Side-chain swaps in a minibinder against bacterial translation initiation factor IF-1

The site on bacterial translation initiation factor IF-1 poses a problem of mixed chemistry. Charged side chains lie beside exposed nonpolar ones on a surface built from strands, loops and a short helix, so a binder must cover the greasy parts without stranding the polar groups away from water. The binding effects and structures described here all come from computation, and none is an experimental observation.

Target sequence: MSKNDVIEMQGVVLEALPNATFQVELESGHKILAHISGKLRMNFIRILPGDKVKVELSPYDLTRGRIIWRDK

Starting minibinder sequence: SPERTRAIENLLLELMDRTGTRLQRARKMEQTDETKRHIDAAVAVIELIDEAIDRLFRGNTDIRGQYDRIVALRRYMDSGDLAILEKLRRLLQ

Predicted starting complex, target first:
């Protein structure tokens, strides 16, 4: 139920920002601010500019998201 | 206020990032009982922070009233004192 309330989109990381946050350009062309999920952080997944990522968008603010997956 | 929410988010993200760095360092060290306790603490802290950020991400603002208590987590980051982690676990449950 709550999982269906979240929009998942793919994007490309444009820039790494402080505190494990990132500017991401979505497939739609929109740029958002996204943070790394705790699970990715615990598994030492490093996010770098150019990486393809999957992002959960906040239903409260579609310009904010959470990175939940990184393509190799 | 949007400014206060952003301050809490930034603090939580800073703490998650610093804790992740500590965890990564600890996992590369020789594993003793002490090192294992610090790893367990760091994992628990990241999980608590991730849940708190998720609540803010979903528009739930109940965590704002605990701002001063969350700031106390910085003292754990500076000292490694596990007693601070136990207090934080109570506050965020």
């Amino acid at each position: 139920m709550s999982k269906n309330d979240v929009i998942e989109m793919q994007g490309v990381v444009l820039e790494a920002l402080p505190n494990a946050t990132f500017q991401v350009e979505l497939e739609s062309g929109h740029k958002i601010l996204a943070h790394i999920s705790g699970k990715l952080r615990m598994n030492f997944i490093r996010i770098l500019p150019g990486d393809k990522v999957k992002v959960e968008l906040s239903p409260y603010d579609l310009t904010r998201g959470r990175i939940i997956w990184r393509d190799k | 206020s949007p400014e206060r929410t952003r301050a809490i988010e930034n603090l939580l993200l800073e703490l998650m990032d610093r804790t992740g760095t500590r965890l990564q360092r600890a996992r590369k060290m020789e594993q003793t009982d002490e090192t294992k306790r610090h790893i367990d603490a760091a994992v628990a802290v990241i999980e608590l922070i991730d849940e708190a950020i998720d609540r803010l991400f979903r528009g739930n603002t109940d965590i704002r009233g605990q701002y001063d208590r969350i700031v106390a987590l910085r003292r754990y980051m500076d000292s490694g004192d596990l007693a601070i982690l136990e207090k934080l676990r109570r506050l965020l449950q």

The 93-residue binder meets the target with its first two helices. Each variant is compared with the parent sequence, meaning the best design up to that point.

The D17A variant, altered in binder helix 1, shows a large loss of predicted binding relative to the parent sequence. Binder Asp17 rests against target Asn19 and holds target Arg41 through a salt bridge and a backbone hydrogen bond. With alanine, no reliable bound arrangement emerges, which suggests that pairing a carboxylate with this arginine anchors the helix. Asp17 stays.

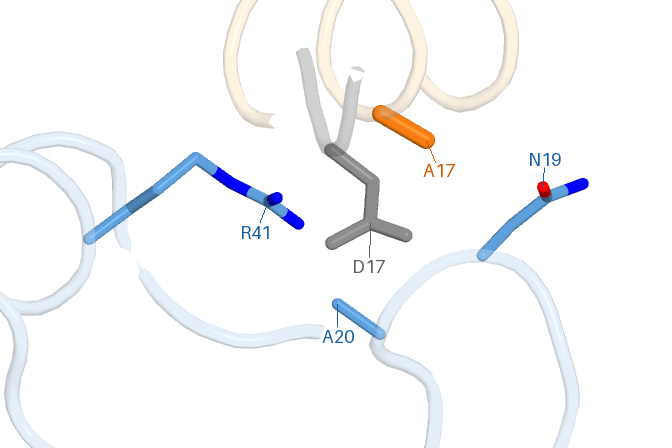
D17A is shown with target Asn19, Ala20 and Arg41, with the old side chain in gray, the new one in orange and target residues in blue. In every panel, a dashed line is a polar contact in that particular model; some don't hold up in repeat predictions, and the text doesn't count them.

The computed binding call for I46S, in helix 2, is a large loss. Binder Ile46 lies against Gly38 and Met42 of the target helix, whereas the serine variant cannot be placed on the target with confidence. Glycine leaves room for a partner's nonpolar side chain, and serine is probably too small and polar to fill it.

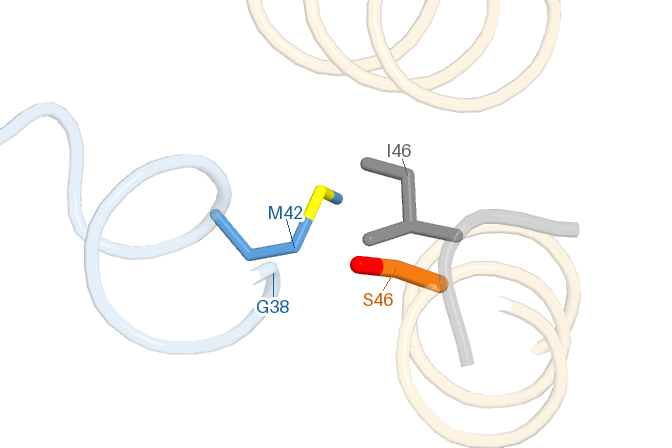
I46S is shown with target Gly38 and Met42.

When T21S is introduced in helix 1, the modelled complex is about as tight as before. Binder Thr21 hydrogen bonds to target Arg41, and serine does the same. The threonine methyl group appears to add little, and the parent sequence is unchanged.

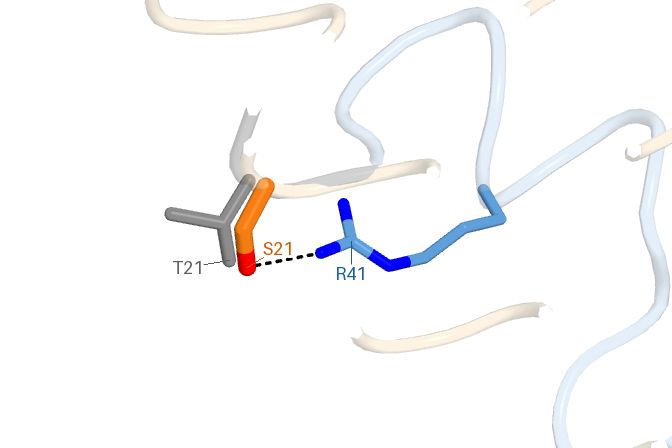
T21S is shown beside target Arg41.

The T21Q variant's predicted grip is neither appreciably tighter nor looser. Glutamine gives up the hydrogen bond to target Arg41 and finds no lasting contact in its place. That bond therefore seems dispensable, perhaps because binder Asp17 already engages the arginine.

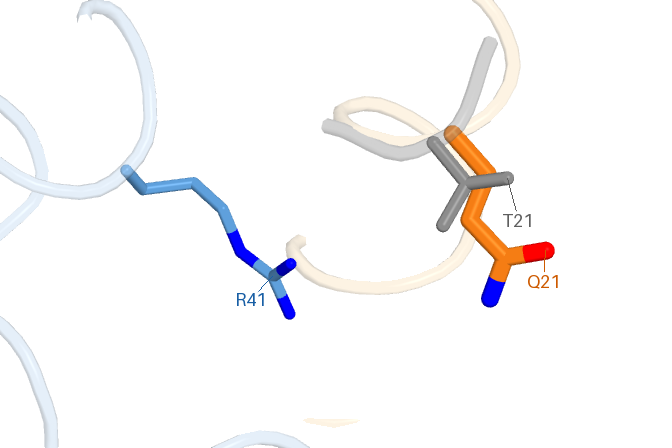
T21Q is shown beside target Arg41.

For M16Q, in helix 1, predicted binding is on a par with the parent sequence. Binder Met16 only grazes target Ile36, Gly38 and Arg41, and glutamine likewise brushes Ile36 and Gly38. Such light contact may explain why a polar side chain of similar length is tolerated. The swap is not kept.

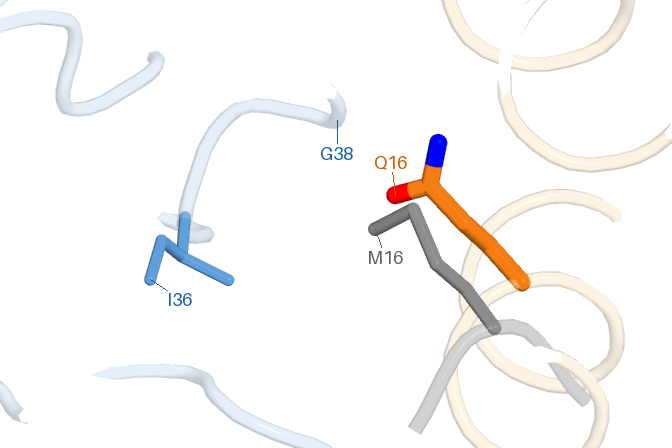
M16Q is shown with target Ile36 and Gly38.

The binding call for R27P, late in helix 1, is a predicted loss. Binder Arg27 hydrogen bonds to the backbone of target Met42 and leans on target Phe44, and proline retains only the Phe44 contact. Binder Gln24 also loses touch with Phe44, although binder Met16 now meets target Gly38. Proline lacks the amide hydrogen that a helix uses, so local distortion is a plausible cause.

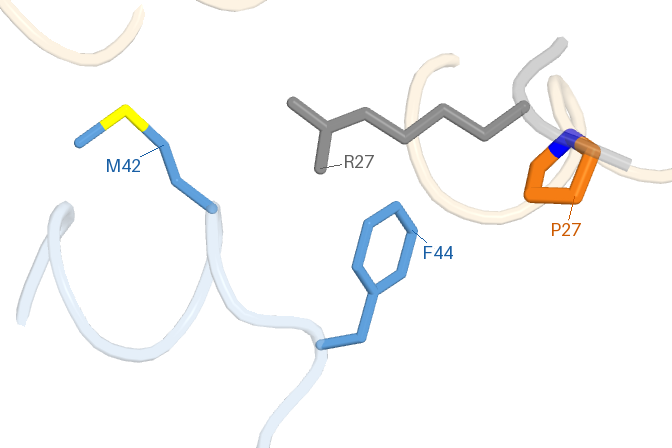
R27P is shown with target Met42 and Phe44.

When F57M is introduced in helix 2, the modelled complex is much tighter. Binder Phe57 contacts target His35, Leu57, Ser58, Gly65 and Arg66. Methionine lies against target Glu56, Ser58 and Arg66 and preserves the backbone hydrogen bond to Ser58. A slender, flexible chain may follow this surface better than a rigid ring, though the contacts alone do not explain the size of the gain. F57M enters the parent sequence.

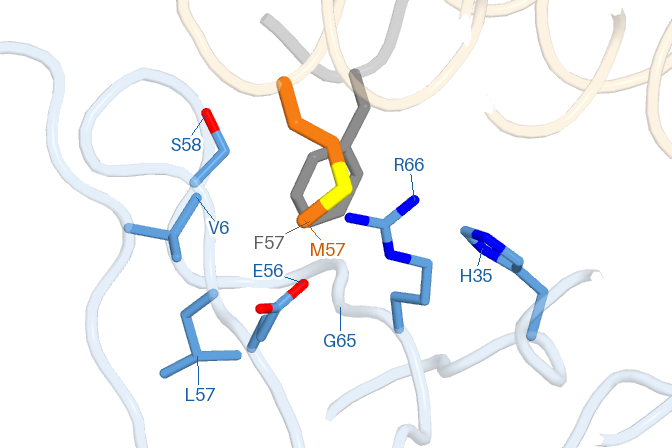
F57M is shown with target Val6, His35, Glu56, Leu57, Ser58, Gly65 and Arg66.

The I46N variant's computed grip is far looser than that of the new parent sequence. The fit of binder Ile46 against target Gly38 and Met42 gives way to an uncertain binding arrangement. Asparagine is closer to isoleucine in size than serine is, which points to polarity as part of the problem.

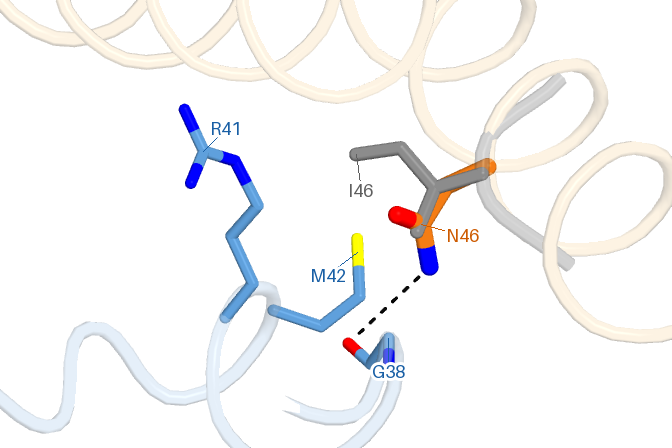
I46N is shown with target Gly38, Arg41 and Met42.

Modelled binding of the I46R variant falls far below that of the parent sequence. Again no dependable complex replaces the one in which isoleucine covers target Gly38 and Met42. Arginine is long and would bring positive charge near target Arg41. Taken together, the swaps here suggest a need for a compact hydrocarbon side chain, and binder Ile46 stays.

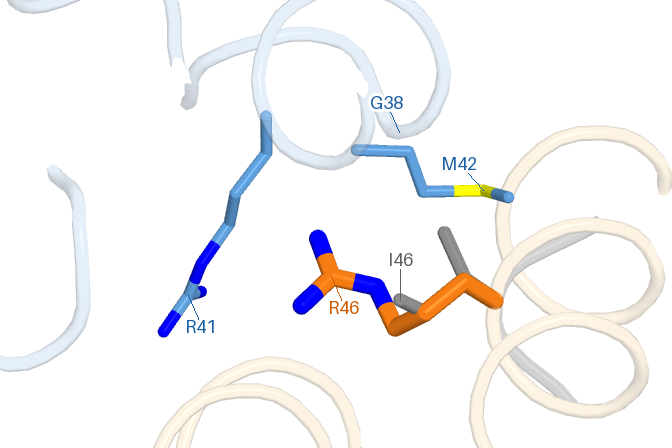
I46R is shown with target Gly38, Arg41 and Met42.

The predicted binding call for R58W, at the end of helix 2, is a large loss. In the parent sequence, binder Arg58 touches target Val6. Tryptophan spreads across target Met1, Ser2, Lys3, Asp5, Val6 and Pro59. Broader contact is thus no guarantee of improvement, and the bulky ring may crowd the target's largely polar amino terminus or shield it from water.

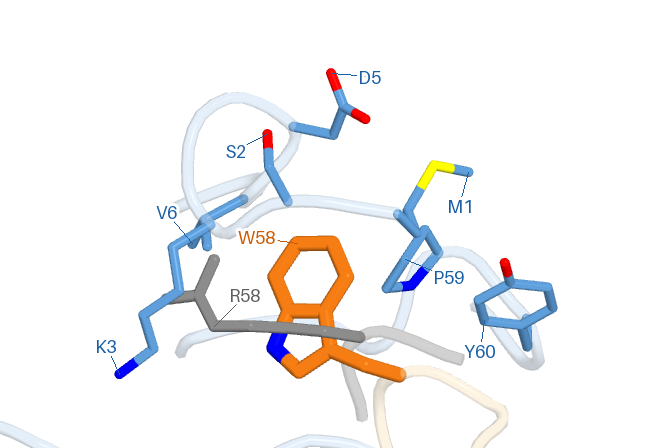
R58W is shown with target Met1, Ser2, Lys3, Asp5, Val6, Pro59 and Tyr60.

When P2L is introduced at the start of helix 1, the complex is predicted to be tighter. Binder Pro2 has no persistent contact with the target, whereas leucine reaches Asp61 in a target loop. Binder Arg6 also gains a hydrogen bond to target Thr63, and binder Met57 now meets target Val6. The benefit may come from both the added packing and a small resettling of the interface. P2L is carried forward with F57M.

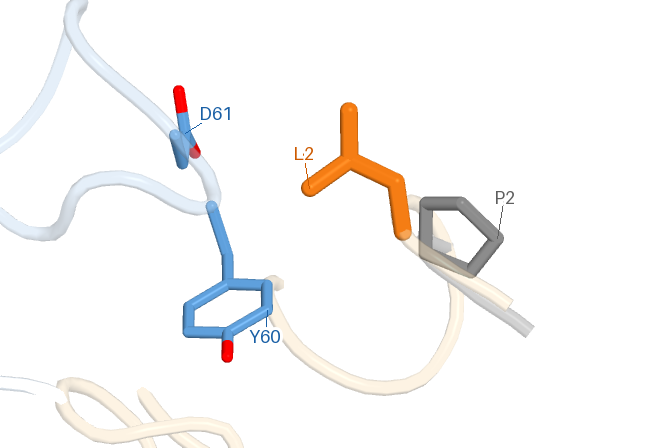
P2L is shown with target Tyr60 and Asp61.

The L13I variant's modelled grip is tighter than before. Both leucine and isoleucine at this helix 1 position sit against His35 on a target strand. Elsewhere, binder Met16 gains contact with target Ser37, while binder Asp50 loses its packing against target Gly38. Branching closer to the backbone may improve the fit, but the contacts offer no clear explanation. L13I joins the parent sequence.

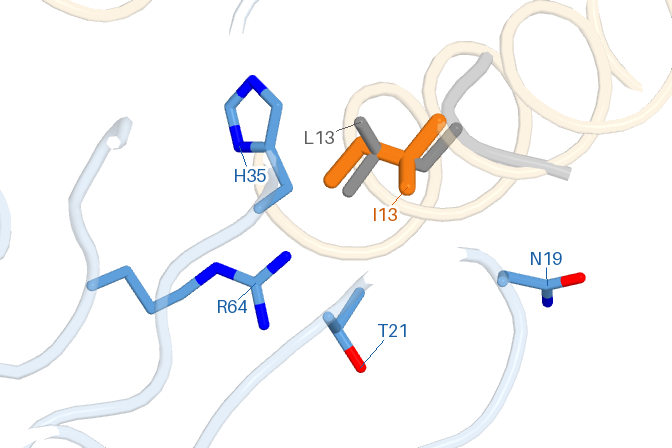
L13I is shown with target Asn19, Thr21, His35 and Arg64.

For R58N, computed binding roughly matches the parent sequence. Binder Arg58 now hydrogen bonds to the backbone of target Asn4 as well as touching Val6. Asparagine bonds to the backbone of target Asp5 instead, and binder Asp50 regains its packing against target Gly38. One polar contact seems to substitute for another, and the swap is not kept.

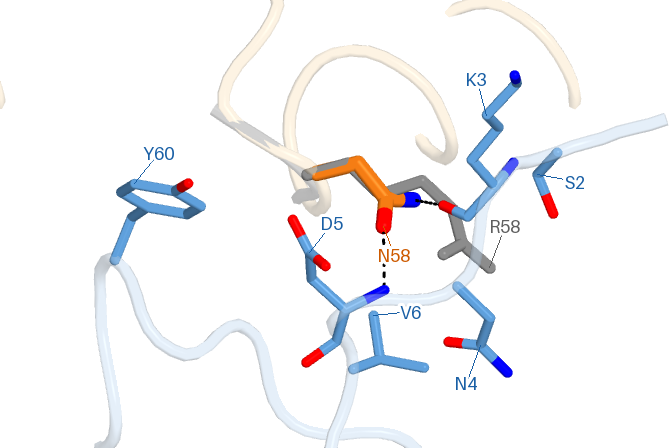
R58N is shown with target Ser2, Lys3, Asn4, Asp5, Val6 and Tyr60.

The binding call for R27F is essentially no predicted change. Phenylalanine trades the hydrogen bond between binder Arg27 and the target Met42 backbone for contact with target Phe44, and binder Asp50 again settles against target Gly38. Since the bond can be given up here, the earlier loss with proline more likely reflects its effect on the helix. Arg27 remains.

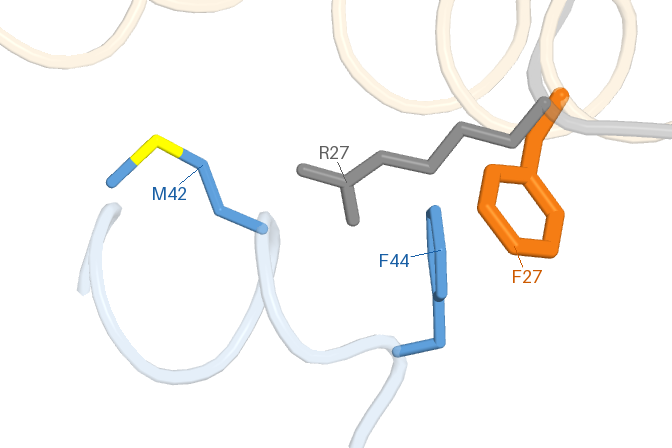
R27F is shown with target Met42 and Phe44.

When R58S is introduced, the complex is little different in predicted strength. Serine drops the contacts with target Asn4 and Val6 and only skims target Ser2 and Tyr60. Binder Met57 loses its backbone hydrogen bond to target Ser58 and its contact with Arg66. Meanwhile, binder Met16 shifts from target Ser37 to Gly38 and Arg41, and binder Asp50 closes against Gly38. These changes may offset each other, and the parent sequence stands.

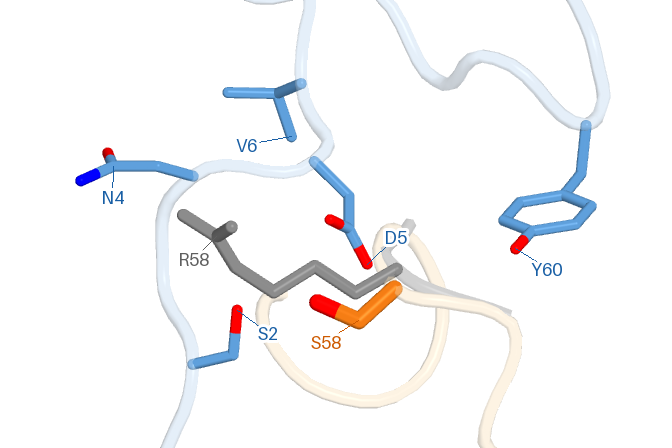
R58S is shown with target Ser2, Asn4, Asp5, Val6 and Tyr60.

The E9K variant's predicted grip is about the same as before. Binder Glu9, in helix 1, forms a salt bridge with target Arg64, while lysine makes only glancing contact with target Asp61 and Arg64. Binder Asn10 loses its hydrogen bond to Arg64, binder Met16 moves from target Ser37 to Gly38, and binder Asp50 gains packing against Gly38. Tolerance of a charge reversal suggests that this salt bridge contributes little, possibly because water competes for it. The swap is not kept.

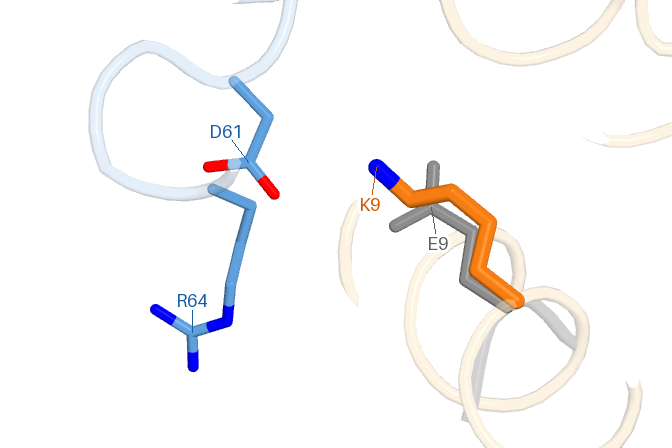
E9K is shown with target Asp61 and Arg64.

The best design overall is P2L/L13I/F57M. Its predicted binding is far better than that of the starting minibinder, and its interface is modelled with confidence.

Final sequence: SLERTRAIENLLIELMDRTGTRLQRARKMEQTDETKRHIDAAVAVIELIDEAIDRLMRGNTDIRGQYDRIVALRRYMDSGDLAILEKLRRLLQ

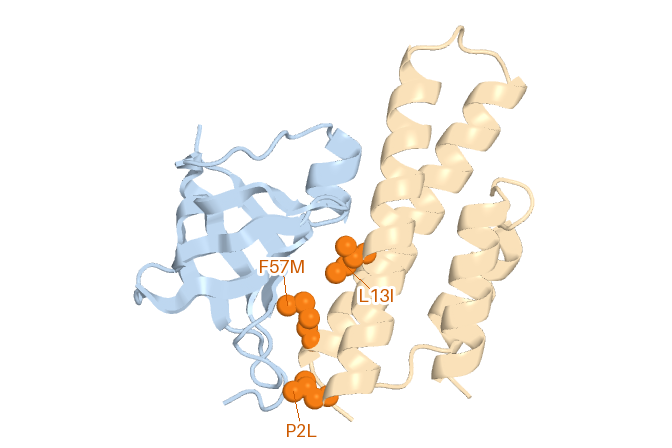
The whole final complex is shown with the target in pale blue, the binder in pale orange and the side chains changed by P2L/L13I/F57M as orange spheres.

The predictions favor a binder built around an aspartate at position 17, paired with target Arg41, and a compact nonpolar side chain such as isoleucine at position 46, covering target Gly38 and Met42. They prefer flexible methionine to phenylalanine at position 57, isoleucine to leucine at position 13 against target His35, and leucine to proline at position 2 beside target Asp61. Binder Leu23 and Val43 also cover target Met42, and binder Asp50 and Asp54 form salt bridges with target Arg66, although no variant tests these positions.

Binder positions 9, 16 and 21 tolerate the polar or charged replacements tried, position 27 accepts arginine or phenylalanine, and position 58 accepts polar side chains of several sizes. The predictions argue against removing the carboxylate at position 17, placing a polar or charged group at position 46, putting proline in the helix at position 27, or pressing a large aromatic ring against the target's amino terminus from position 58.